Designing a nanobody against a bacterial sugar transporter subunit

The target was subunit IIA of a PTS sugar transporter from Pediococcus pentosaceus. Its binding site combined strands, neighbouring loops and helices, with hydrophobic patches bordered by charged side chains. All structures and binding effects described here were computed, and none was measured.

Target sequence: MDTLSDGLEVLKRNGLTNKQIDAIKRREEAGNQLIIGELSVPHIQAEIAKPFKLFYLKLDKKVAVYTSKVAGILIVIVNGSSNEYTQLFSYLYDHLKDIDLKIINSKEDLLQVLL

Starting nanobody, numbered sequentially like the target: EVQLVESGGGLVQAGGSLRLSCAASGFNIRFYIVYWYRQAPGKEREWVAAILGIGLTFYADSVKGRFTISRDNSKNTVYLQMNSLKPEDTAVYYCNVERLYFGGPNQDYWGQGTQVTVSS

This is the structural model for those sequences.
């Protein structure tokens, strides 16, 4: 069972391209994990018409991701190197590290925490 | 009905300043990531600035130090302060809003744009 792959397939219908999916999988296979609280935060660089894009998927059950257990996946695509987006990742950490994903049932709930 | 209305464009001399506004109606701009884009004649539309939350901002390299994006949630409005304008800043400026994706279709909205012309 590969919950990240299953989540990526769901998000494909919602604007995540096959190229972006492949890049996320390659980065995760190389062991470049980012975990914020109960969130797995896969992140890649890609050419997009925005500085960044965020995709969220809540998991029905906590899933082991390497050495952590996570209850959600937040995919981050940046238009540039990770170094250029340090403040984005710091912002995400500060807002998400302590959330309880069991009570985040809608996009409105998550947006109230993040924004 | 969801609307974004840009204003504040015009003709300005090089070195001058303009402040653009993006007024939202029909939705609460607080819950959106807000972008400014521009499109010069014969060129692709490019992002210029973005704001997430109250104070997390991003700028294209070509405008860093000259442009400042800000928001006033009580007025449901986002601003782009443009200083030290150059002729290459001449473009139609658009605001765009995007909601965080939750496994649904992309929801983004665009304004009609406001023309900025910088004469040398």
């Amino acid at each position: 069972m590969d919950t990240l792959s299953d989540g990526l397939e769901v998000l494909k219908r919602n604007g995540l391209t096959n190229k972006q999916i492949d890049a996320i999988k390659r980065r995760e296979e190389a062991g470049n994990q980012l975990i914020i609280g109960e969130l797995s935060v896969p992140h890649i660089q890609a050419e997009i018409a925005k500085p960044f894009k965020l995709f969220y998927l809540k998991l029905d059950k906590k899933v082991a991701v390497y050495t952590s257990k996570v209850a959600g996946i937040l995919i981050v695509i940046v238009n540039g190197s990770s170094n250029e987006y340090t403040q984005l990742f710091s912002y995400l950490y500060d807002h998400l590290k302590d959330i309880d994903l069991k009570i985040i049932n809608s996009k409105e709930d998550l947006l109230q925490v993040l924004l | 009905e969801v609307q974004l209305v840009e204003s504040g464009g015009g003709l300005v001399q090089a070195g001058g300043s303009l402040r653009l506004s993006c007024a939202a109606s029909g939705f609460n701009i607080r819950f959106y990531i807000v972008y400014w884009y521009r499109q010069a004649p014969g060129k692709e539309r490019e992002w210029v600035a973005a704001i997430l939350g109250i104070g997390l901002t991003f700028y294209a390299d070509s405008v860093k130090g000259r442009f400042t994006i800000s928001r006033d949630n009580s007025k449901n409005t986002v601003y782009l302060q443009m200083n030290s304008l150059k002729p290459e800043d001449t473009a139609v400026y658009y605001c765009n809003v995007e909601r965080l994706y939750f496994g649904g279709p992309n929801q983004d909205y665009w304004g009609q744009g406001t023309q900025v012309t910088v004469s040398s």

Each variant was built on the best design so far, the incumbent, and compared with it. Mutations always refer to the binder.

The first variant, F31P in CDR1, ranked level with the starting design. Phe31 had rested against target Leu111 and Gln112, whereas proline reached only Gln112. Binder Ile33 picked up the Leu111 contact, perhaps compensating.

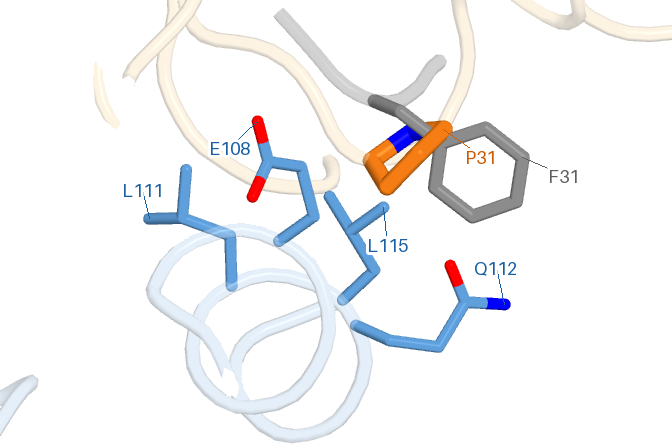
F31P near target Leu111 and Gln112, with the old side chain gray, the new one orange and the target blue. Throughout, dashed lines are the polar contacts of just the one model drawn; the discussion ignores those that don't recur across predictions.

Combining F58M in CDR2 with F102Y and G104E in CDR3 left predicted binding about the same. Met58 kept target Phe52 but exchanged Tyr85 for Glu84. Tyr102 held target Tyr56 and Lys107 while losing Ser106 and Leu110, and Glu104 gave up the glycine's backbone hydrogen bond to target Asn14.

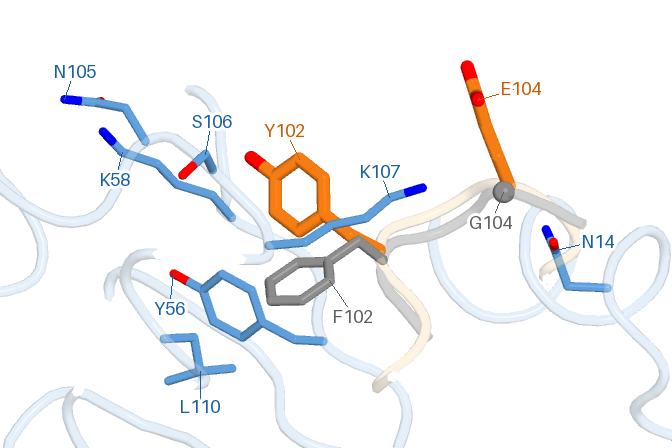
F102Y and G104E with target Asn14, Tyr56 and Lys107.

L52T in CDR2 was predicted to weaken binding. The leucine had sat among target Phe52, Tyr91 and Leu115, and the variant could not be placed reliably. A short, polar threonine probably filled this hydrophobic patch poorly.

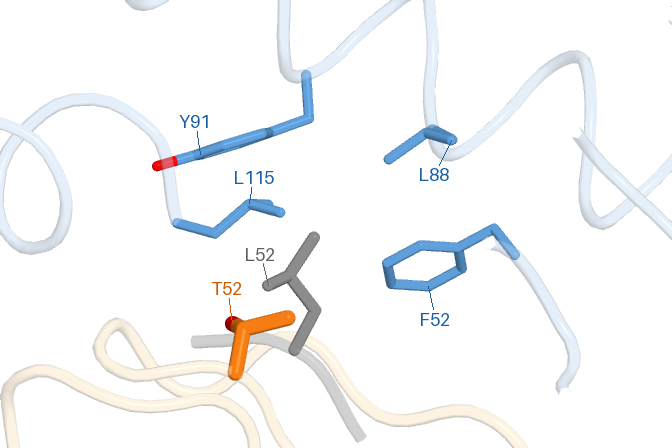
L52T with target Phe52, Tyr91 and Leu115.

The CDR3 pair G104R and N106K made no appreciable difference in silico. The backbone hydrogen bond from position 104 to target Asn14 disappeared, and both new side chains merely grazed that residue, suggesting the bond was dispensable.

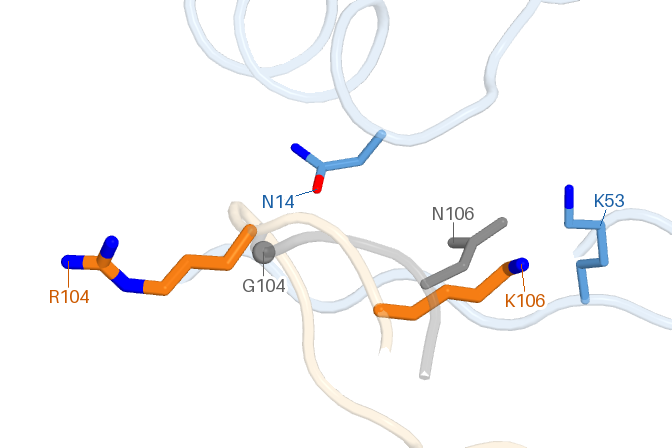
G104R and N106K with target Asn14 and Lys53.

L56M in CDR2 was predicted to impair binding severely. Leu56 had lain against target Gln87, Leu88 and Tyr91 on one helix, and methionine yielded no dependable model of the complex. Since both residues are hydrophobic, leucine's branched shape may have been what mattered.

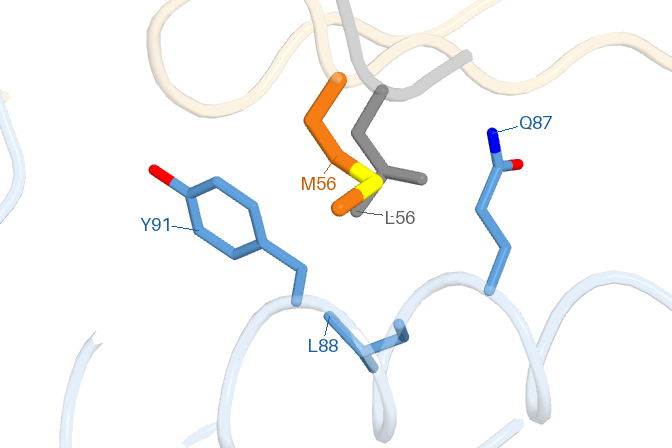
L56M with target Gln87, Leu88 and Tyr91.

A variant carrying L52F, L56I and L100V ranked worse. It reshaped both CDR2 leucines as well as CDR3 Leu100, which had contacted target Leu54, Leu110 and Leu111. Its binding geometry was uncertain, and no single mutation could be blamed.

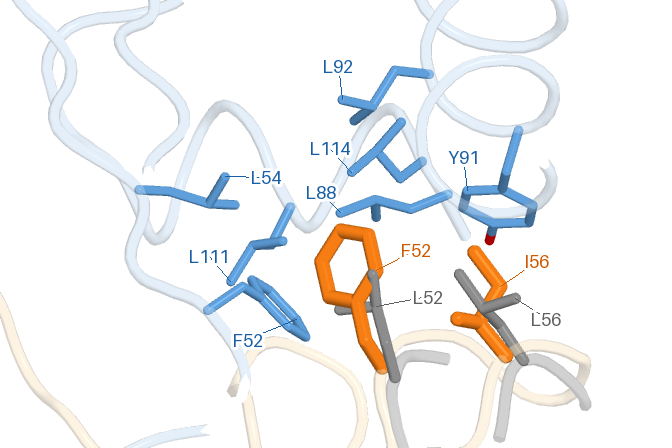
L52F and L56I with target Phe52, Leu88 and Tyr91.

Together, Y35F, L56S and T57I underperformed badly in silico, leaving the complex poorly defined. Phenylalanine lacked the hydroxyl with which CDR1 Tyr35 could hydrogen-bond to the backbone of target Phe52, and serine removed most of the Leu56 side chain. Either might have hurt, whereas Thr57 had made no stable contact.

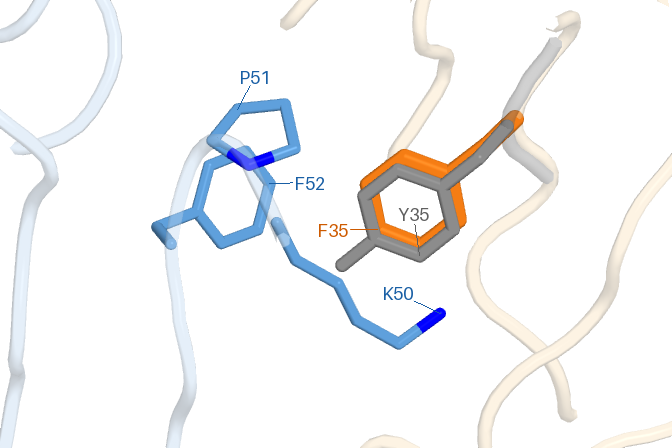
Y35F with target Lys50, Pro51 and Phe52.

R30K in CDR1 was neutral for predicted binding. Arginine had only brushed target Gln112 and Leu115, and lysine brushed Leu115, preserving a positive charge at the rim. The starting design remained the incumbent.

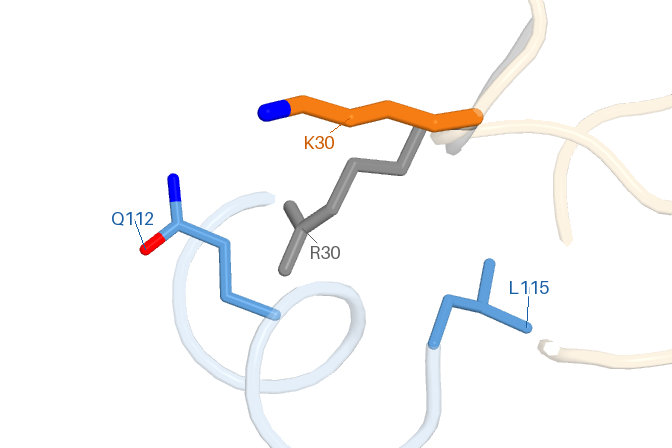
R30K with target Gln112 and Leu115.

G55T in CDR2 was predicted to strengthen binding and became the incumbent. Neither residue made steady contact with the target, and binder Arg99 lost its packing against target Lys107, so the contacts did not explain the gain. Threonine may have restrained the loop next to Leu56.

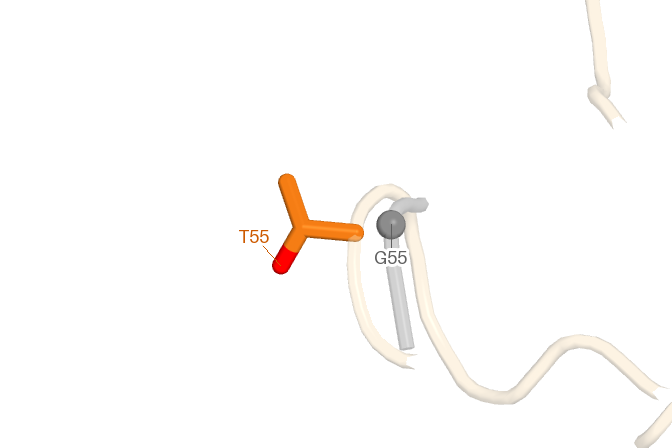
G55T, with no target residue close enough to draw.

Pairing I33L in CDR1 with G53E in CDR2 ranked far worse. Leu33 retained the contact with target Phe52. Gly53 had scarcely met target Tyr91 and Leu115, while glutamate pressed against Tyr91 and hydrogen-bonded to it. Binder Phe31 also lost target Gln112. Placing a charge beside a hydrophobic patch may have cost more than the bond returned, though the two mutations were not separated.

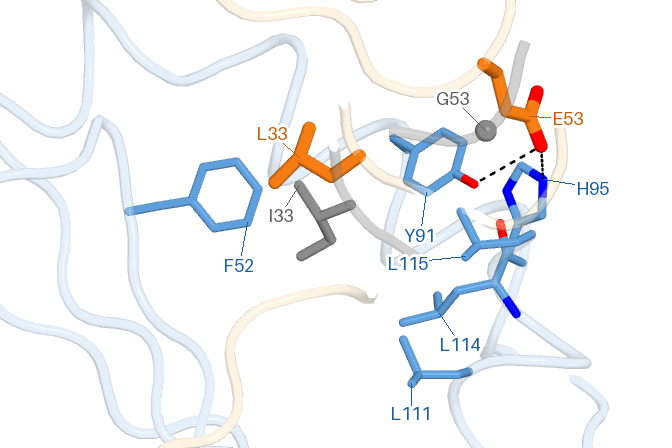
I33L and G53E with target Phe52, Tyr91 and Leu115.

The combination of L52N, G53E and L100Y was predicted to bind much more weakly, and no convincing arrangement emerged. It made Leu52 polar, charged position 53 and put a bulky ring where Leu100 had met three target leucines. Any of these could have disturbed the packing.

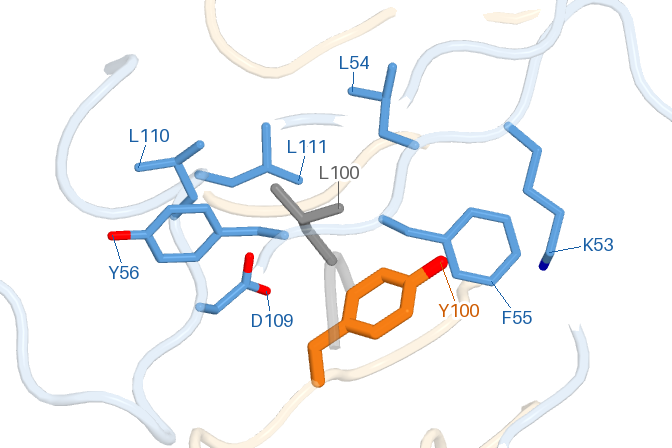
L100Y laid onto the earlier design's pose, with target Leu54, Leu110 and Leu111.

G53R alone also ranked far worse, although arginine hydrogen-bonded to target His95 and leaned on Leu115. Variants with either charge here had now fared badly, suggesting that the loop needed glycine's small size or backbone freedom.

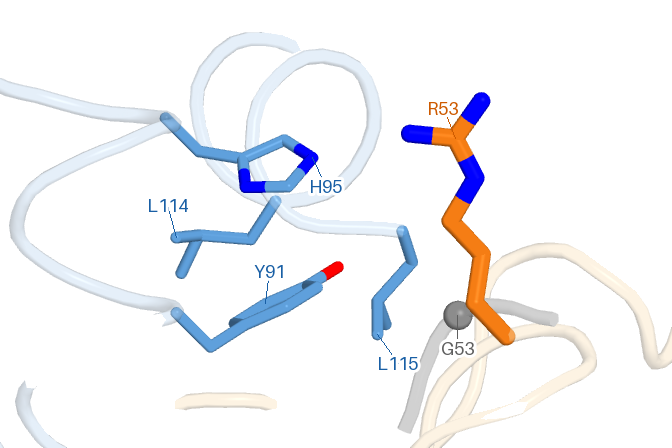
G53R with target Tyr91, His95 and Leu115.

A50R in CDR2 was predicted to weaken binding greatly. Alanine had lightly touched target Pro51, and the arginine variant could not be positioned with confidence. There was probably too little room for a long, charged side chain.

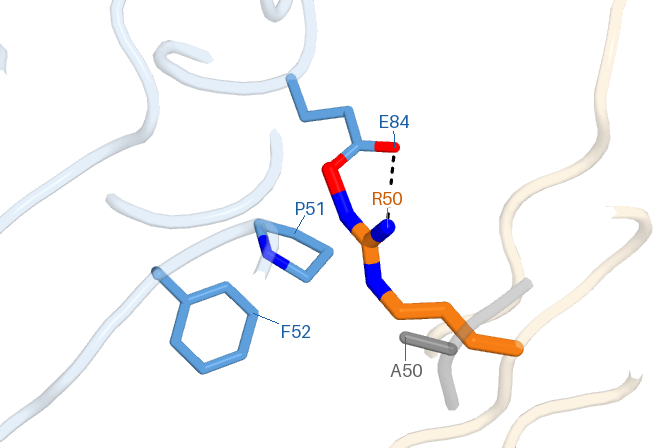
A50R with target Pro51, Phe52 and Glu84.

The CDR3 mutations L100I and F102L outperformed the incumbent in silico and were carried forward. Ile100 kept target Leu54 and Leu111 and traded Leu110 for Phe55 and Leu114. Position 102, which in the incumbent touched target Leu57 and Lys107, now met Tyr56, Lys107 and Leu111. Binder Phe31 regained target Leu111 too. A closer hydrophobic fit was a plausible cause, but neither mutation was tested alone.

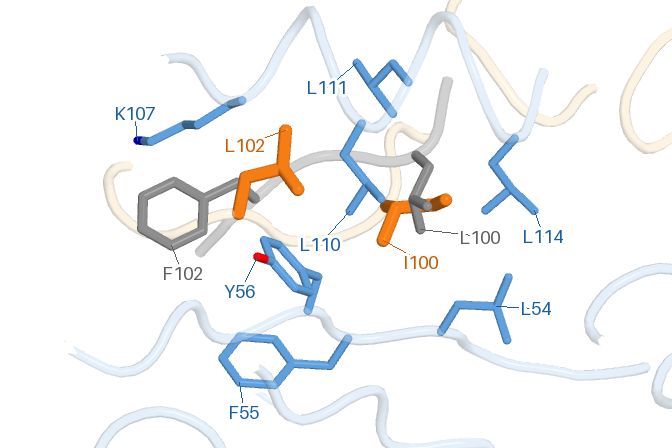
L100I and F102L with target Leu54, Tyr56, Leu111 and Leu114.

L56T with R99L was predicted to impair binding sharply. Thr56 reached only target Gln87, abandoning Leu88 and Tyr91. In CDR3, Leu99 touched target Lys107 but forfeited the arginine's salt bridge to Glu108 and its contact with Leu111. Both losses may have contributed.

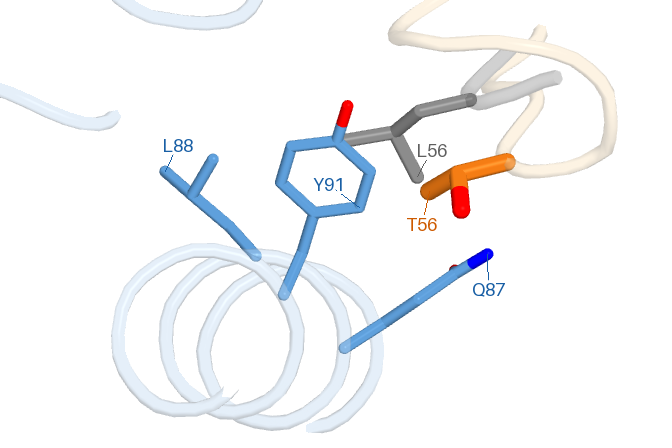
L56T with target Gln87, Leu88 and Tyr91.

R30I underperformed in silico. Isoleucine settled against target Leu115, which arginine had only skimmed, but neighbouring Phe31 lost target Leu111. Given the earlier tolerance of lysine, this rim position seemed better suited to a flexible, charged residue.

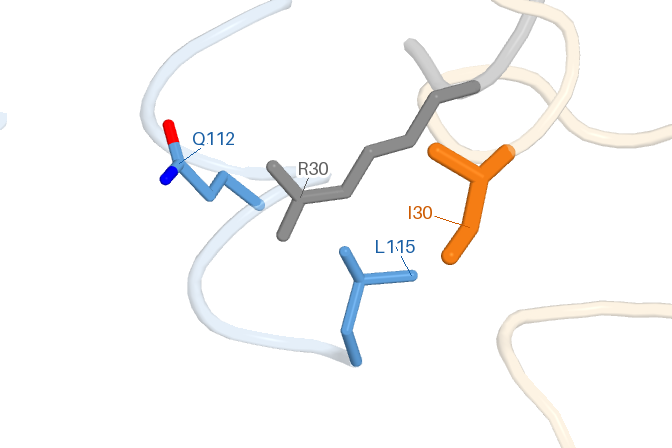
R30I with target Gln112 and Leu115.

Y101V, L102F and G103N in CDR3 were together predicted to improve binding, and this variant took over as incumbent. Val101 surrendered the tyrosine's packing on target Phe55 and its backbone hydrogen bond with Tyr56. Asn103, replacing a glycine with no stable contact, now paired with the Tyr56 backbone and also bonded to the backbone of target Lys58. The restored Phe102 lay against target Tyr56, Lys58, Ser106 and Lys107. Binder Pro105 reached target Asn14, and binder Asn106 bonded to the backbone of target Leu54, although Ile100 lost target Leu114. The loop appeared to have found a better fit along the strand, a gain attributable only to the set.

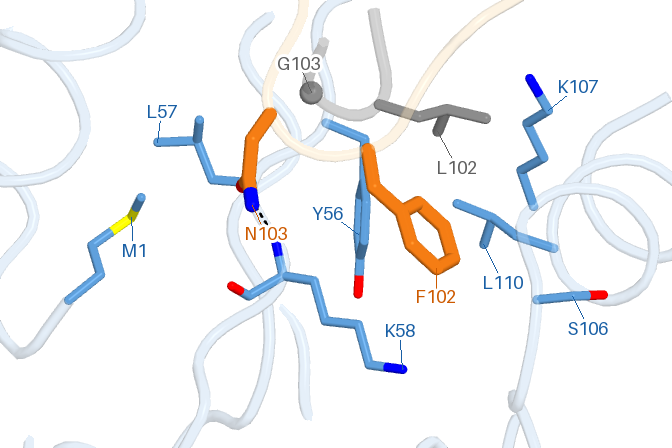
L102F and G103N with target Tyr56, Lys58, Ser106 and Lys107.

N106E ranked far worse. Glutamate lost the hydrogen bond to the target Leu54 backbone and only grazed Asn14. Both Asn103 hydrogen bonds vanished too, as did the contact between Phe102 and target Lys58. Unlike asparagine, glutamate cannot normally donate a side-chain hydrogen bond. Lysine had been tolerated here before the Leu54 bond formed, so Asn106 probably mattered as a support for the new loop arrangement.

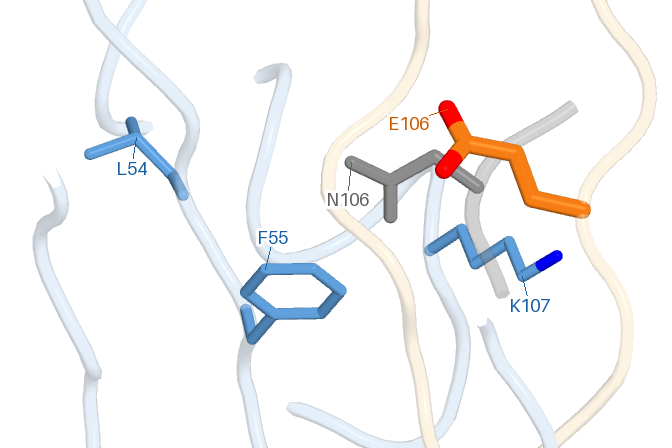
N106E with target Leu54, Phe55 and Lys107.

The best design overall carried G55T, L100I, Y101V and G103N, with position 102 back at phenylalanine. It was predicted to bind much more tightly than the starting nanobody, with moderate confidence in the modelled interface.

Final sequence: EVQLVESGGGLVQAGGSLRLSCAASGFNIRFYIVYWYRQAPGKEREWVAAILGITLTFYADSVKGRFTISRDNSKNTVYLQMNSLKPEDTAVYYCNVERIVFNGPNQDYWGQGTQVTVSS

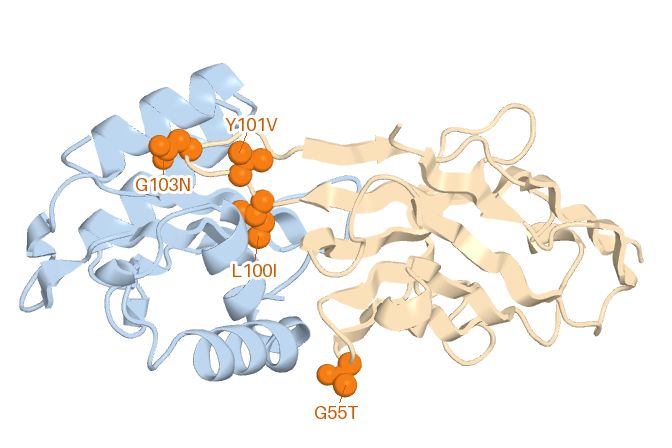
The final complex, with the target pale blue, the binder pale orange and side chains differing from the start as orange spheres.

For this target, the predictions favored two hydrophobic anchors. In the first, binder leucines at 52 and 56, supported by Ile33 and Phe58, covered target Phe52, Leu88 and Tyr91. In the second, an aliphatic residue at 100 met target Leu54 and Leu111, with phenylalanine or leucine at 102 against target Tyr56. Around them, binder Tyr35 and Trp47 lay on target Lys50 and Pro51, while Glu98 and Arg99 formed salt bridges with target Lys50 and Glu108. The preferred design also had asparagines at 103 and 106 to bond with the target's strand backbone, and threonine at 55.

The predictions argued against replacing either CDR2 leucine, putting large charged residues at 50 or 53, using isoleucine at 30, or introducing glutamate at 106. An added contact was not in itself an improvement, and the designs that ranked best kept both anchors in place.